Side-chain swaps in a nanobody designed against a fish galectin

The surface covered by this nanobody was a patch of β-strands and adjoining loops on a galectin from Percomorphaceae. It presented acidic side chains, a lysine, several small residues and exposed backbone groups available for hydrogen bonding.

Target sequence: MGTVKNMFFSVGQTLTVVGVAKPDATNFEVNIGPNEQDIILHFNPRFNAHGDENAVVCNSFEGGSWCEEVRPDGFPFQQGEEFKIAIEFTPAEFIVSLTDGSTFSFPNRTGAETCSVIRFNGEVNIRSVEIK

Starting nanobody: DVQLQESGGGLVQAGGSLRLSCAASGSISSLFLMGWWRQAPGKEREFVARIMSSGNTRLADSVKGRFTISIDSAENTLALQMNRLKPEDTAVYYCFAFLDRVYWGQGTQVTVSS

Nothing was measured in a laboratory: the structures were predicted, and each outcome was computed from the modelled interface. Residues were numbered sequentially along each chain, without an antibody numbering scheme.

At the outset, the binder's CDR3 loop laid Phe98 across target Lys84, Ala86, Ser97, Leu98 and Thr99. Binder Phe96 and Val102, with framework residues Trp37 and Phe47, gathered around the target's Asp100 to Ser102 segment, while Arg50 in CDR2 formed a salt bridge with target Glu81. Each mutant was made from, and compared with, the best design up to that point, called the parent sequence.

1. The swaps L33F and L99G gave a mutant that ranked far lower than the starting design. Binder Leu33 in CDR1 had rested against target Thr99, and Leu99 in CDR3 had made a backbone hydrogen bond to target Lys84. The mutant could not be placed reliably, so crowding by the new ring and loosening of the loop by glycine remained only possibilities.

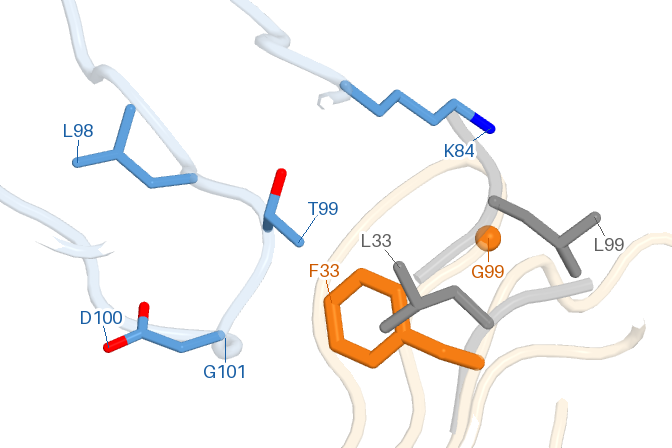
The L33F and L99G swaps near target Lys84, Thr99 and Asp100, with old side chains in gray, new ones in orange and target residues in blue. Here and below, any dashes link polar atoms that lie close in one sampled model; the discussion ignores those that don't recur across predictions.

2. With L99P alone, the design ranked higher and became the parent sequence. Proline kept the backbone hydrogen bond to target Lys84, and binder Arg50 gained contact with target Thr99. The leucine side chain was evidently dispensable. Proline may have steadied CDR3, although the contacts alone did little to explain the gain.

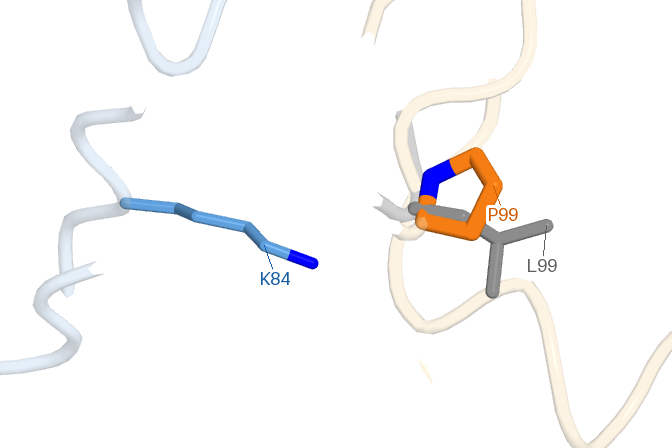
The L99P swap beside target Lys84.

3. Combining F32T with F98I sent the design far lower. Binder Phe32 had lain against target Val18 and Lys84, whereas threonine only grazed the lysine. Binder Ile98 kept the backbone hydrogen bond to Lys84 but lost the ring's packing against target Lys84, Ala86, Ser97 and Leu98. New hydrogen bonds from binder Arg50 and Ser54 to target Glu82 apparently could not replace the aromatic surfaces.

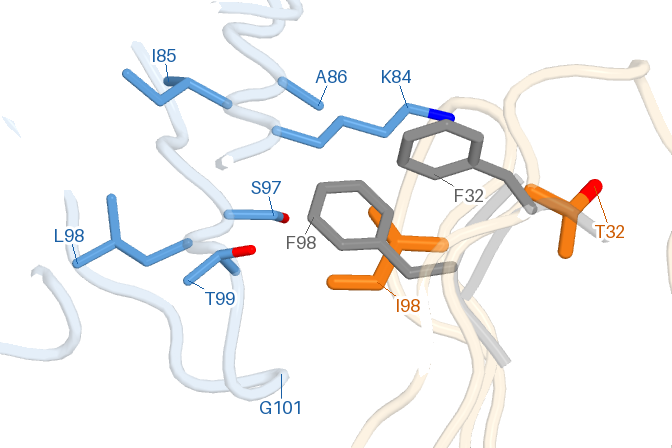
The F32T and F98I swaps with target Lys84, Ala86, Ser97 and Leu98.

4. The R50M and P99Q mutant ranked far below the parent sequence. Methionine touched target Thr99 and Asp100 but, being uncharged, gave up the salt bridge to Glu81. Binder Gln99 retained its backbone bond to target Lys84, while binder Phe98 lost its own. Removing a positive charge from this acidic neighbourhood was a plausible cause, though neither swap was tested alone.

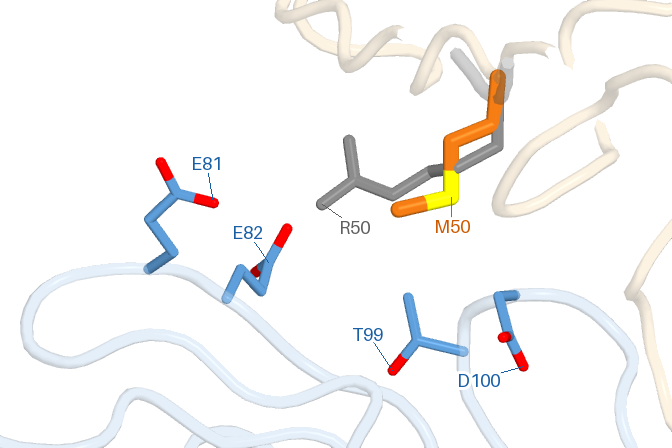
The R50M swap near target Glu81, Glu82, Thr99 and Asp100.

5. R58M together with F96L ranked far lower. In the parent sequence, binder Arg58 formed a salt bridge with target Glu81, and binder Phe96 covered target Asp100 and Gly101. No dependable arrangement emerged for the mutant, so the loss of the charge, the flat ring or both could have been responsible.

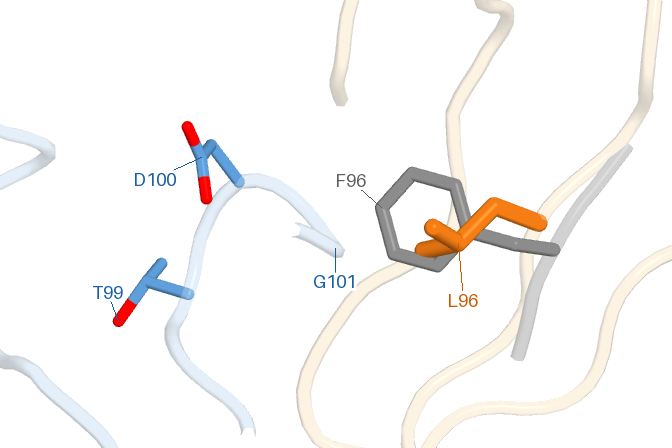
The F96L swap beside target Thr99, Asp100 and Gly101.

6. Pairing F98I with P99W also produced a far lower ranking. Both binder positions had made backbone hydrogen bonds to target Lys84, with the phenylalanine ring spanning the neighbouring strands. The mutant's position was too uncertain to show whether the missing ring or the bulky tryptophan mattered more.

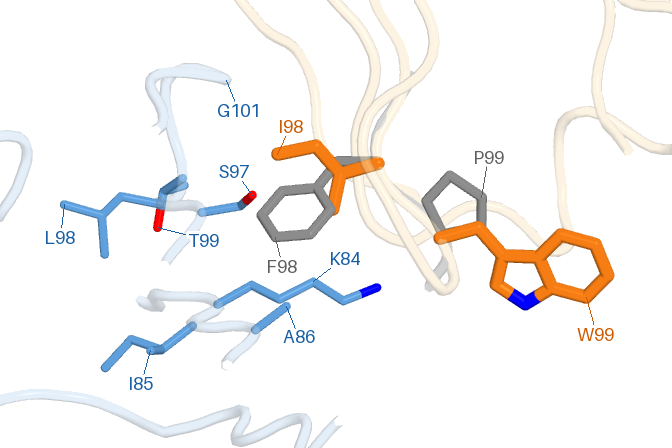
The F98I and P99W swaps, overlaid on the parent's pose, with target Lys84, Ala86 and Ser97.

7. The single swap V102F ranked far lower. Binder Val102 had sat against target Gly101, and with phenylalanine there the complex was no longer predicted with confidence. Glycine lets a partner approach the backbone closely, so a large, rigid ring probably did not fit.

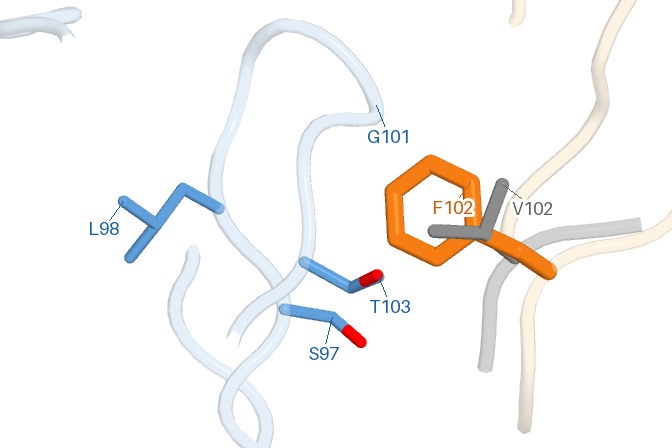
The V102F swap near target Ser97, Leu98, Gly101 and Thr103.

8. On its own, F98Q put the design far below the parent sequence. Glutamine preserved the backbone bond to target Lys84 and the contact with Ser97, but not the packing against Lys84, Ala86 and Leu98. Binder Arg50 and Ser54 again gained hydrogen bonds to target Glu82. This isolated swap suggested that the site needed a broad nonpolar face, which a flexible amide could not supply.

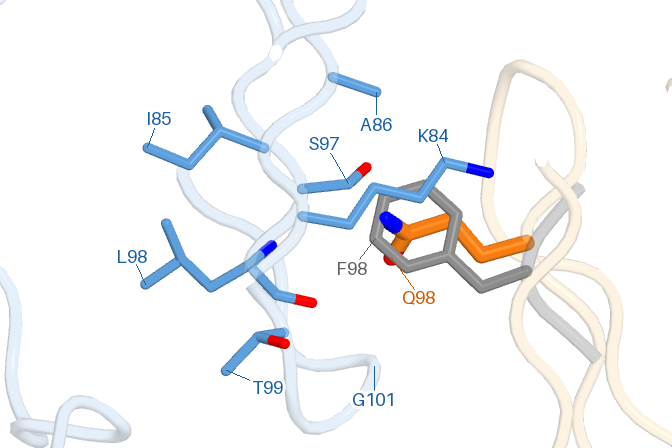
The F98Q swap with target Lys84, Ala86, Ser97 and Leu98.

9. A mutant carrying F32W and P99Q ranked lower. Binder Trp32 left target Val18, stayed on Lys84 and spread over Glu82, Phe83 and Thr99, while binder Gln99 kept the backbone bond to Lys84. Elsewhere, binder Arg50 and Met52 lost contact with target Thr99 and Glu82, respectively, and binder Phe98 lost its backbone bond. The larger ring may have gained ground at its neighbours' expense, though its effect was not separated from the glutamine's.

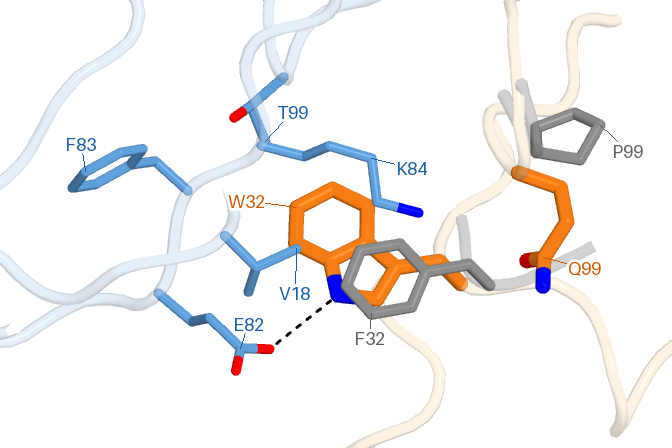
The F32W and P99Q swaps with target Val18, Glu82, Phe83, Lys84 and Thr99.

10. With F96P and D100S, the ranking fell far lower. Binder Phe96 had covered the target's Asp100 and Gly101, whereas the binder's own Asp100 only brushed target Thr14, Thr16 and Ala86. The mutant had no trustworthy placement. Proline, which removed a ring and restricted the backbone, seemed the likelier cause.

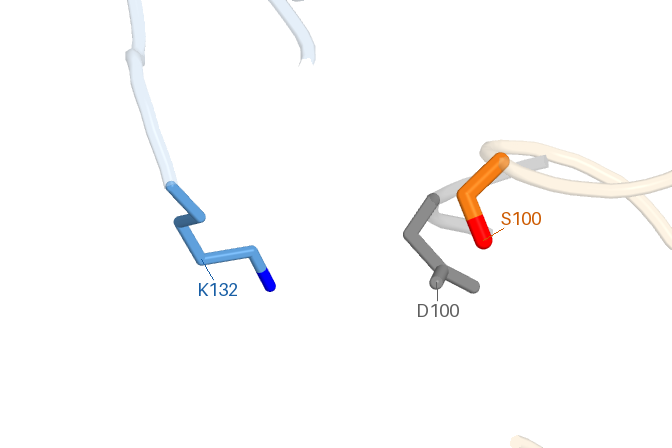
The D100S swap, overlaid on the parent's pose, with target Lys132.

11. L33S and V102I together ranked higher, and both entered the parent sequence. Binder Ser33 replaced leucine's packing against target Thr99 with a hydrogen bond to that residue's backbone. Binder Ile102, one carbon larger than valine, kept target Gly101 and also reached Ser97. Binder Phe32 gained contact with target Glu82, Phe83 and Thr99. Neither swap could be credited alone. Binder Phe98 lost its backbone bond to target Lys84, which therefore appeared dispensable.

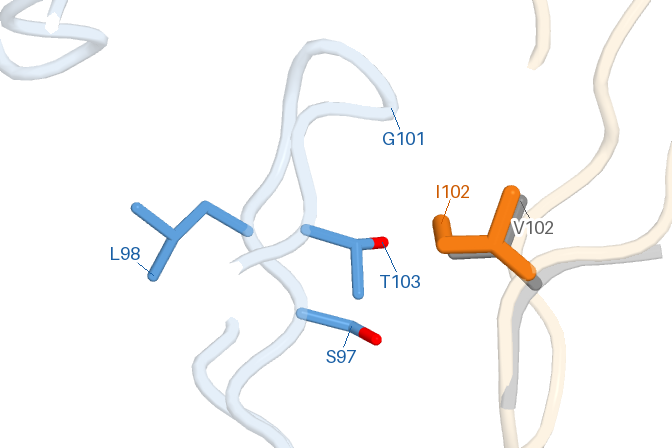
The V102I swap near target Ser97, Leu98, Gly101 and Thr103.

12. Adding F32Y and P99N moved the design higher, making it the new parent sequence. Binder Tyr32 kept the ring's contacts with target Glu82, Phe83, Lys84 and Thr99, and added a hydrogen bond to the Phe83 backbone. Binder Asn99 maintained the backbone bond to Lys84, and Ile102 reached target Thr103. The tyrosine hydroxyl offered a natural explanation, although asparagine may have contributed.

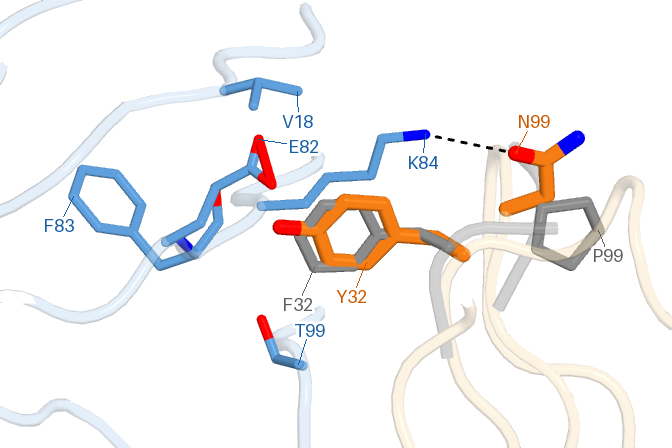
The F32Y and P99N swaps with target Val18, Glu82, Phe83, Lys84 and Thr99.

13. Y32R alone ranked far lower. It removed the binder ring that had covered target Glu82 to Lys84 and the hydrogen bond to Phe83, and no reliable complex was predicted. Arginine probably matched this surface poorly, and its charge may have been unwelcome beside target Lys84.

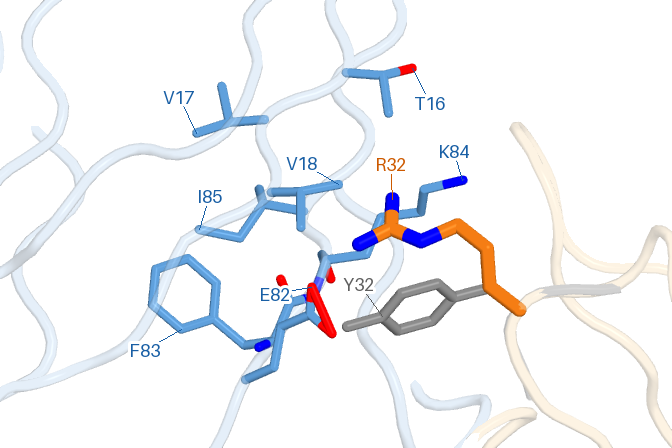
The Y32R swap, overlaid on the parent's pose, with target Val18, Glu82, Phe83 and Lys84.

14. The combination of Y32F and S33E ranked far below the parent sequence. Binder Tyr32 and Ser33 had hydrogen bonded to the backbones of target Phe83 and Thr99, and the mutant's contacts could not be established. Because phenylalanine had served in earlier parents, suspicion fell on glutamate, which would have brought a negative charge near target Asp100.

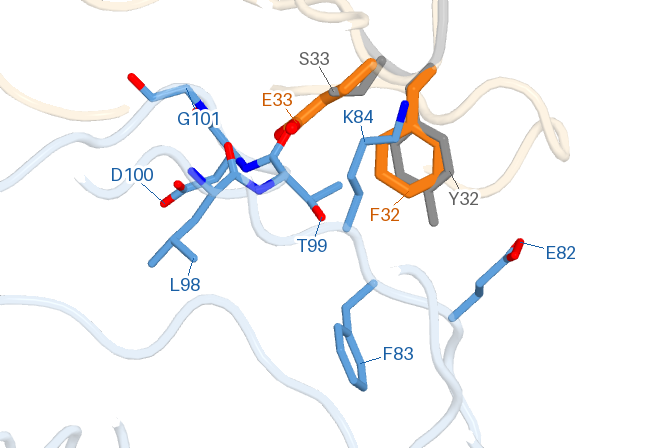
The Y32F and S33E swaps, overlaid on the parent's pose, with target Phe83, Thr99 and Asp100.

15. Y32E with D100P gave a far lower ranking. Binder Glu32 formed a salt bridge with target Lys84 but relinquished Glu82, Phe83 and Thr99. Binder Pro100, like the aspartate before it, made only glancing contact. Binder Met52 lost its contact with target Glu82, and binder Asn56 and Asn99 lost hydrogen bonds to target Glu81 and Lys84, respectively. The new charge pair apparently could not offset the missing ring, a possible distortion of CDR3 by proline, or both.

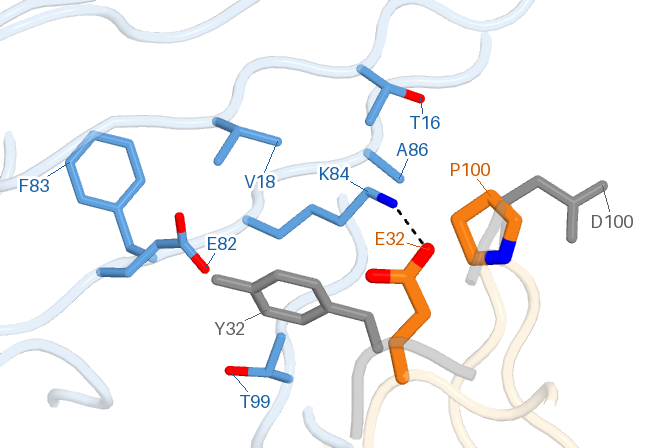
The Y32E and D100P swaps with target Thr16, Glu82, Phe83, Lys84 and Ala86.

The best design was mutant 12, which differed from the start by F32Y, L33S, L99N (by way of proline) and V102I. It ranked far higher than the starting nanobody, and its interface was predicted with confidence.

Final nanobody: DVQLQESGGGLVQAGGSLRLSCAASGSISSLYSMGWWRQAPGKEREFVARIMSSGNTRLADSVKGRFTISIDSAENTLALQMNRLKPEDTAVYYCFAFNDRIYWGQGTQVTVSS

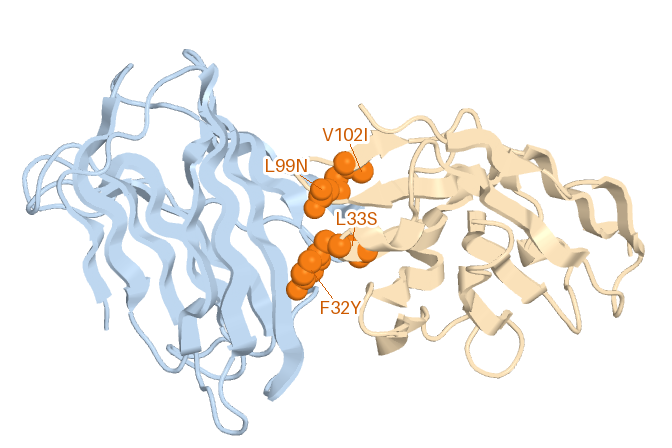
The final complex, with the target in pale blue, the binder in pale orange and side chains that differ from the start as orange spheres.

Overall, the predictions favored aromatic rings at binder positions 98 and 32: phenylalanine across target Lys84, Ala86 and Ser97 to Thr99, and tyrosine along target Glu82 to Lys84, where it could also bond to the backbone. They favored a small polar serine at binder position 33 together with a modest branched side chain, isoleucine, at 102. Binder position 99 bonded through its backbone and accommodated leucine, proline or asparagine. The best design also kept binder Arg50 paired with target Glu81, supported by Met52 and Asn56 in CDR2, and binder Trp37, Phe47 and Phe96 around target Asp100 and Gly101.

The clearest things to avoid in the binder, each shown by a single swap, were glutamine at 98, arginine at 32 and phenylalanine at 102. Paired swaps argued less directly against glutamate at 32 or 33, and against removing Arg50, Arg58 or Phe96. In these predictions, new polar contacts did not rescue a design that had lost its aromatic packing.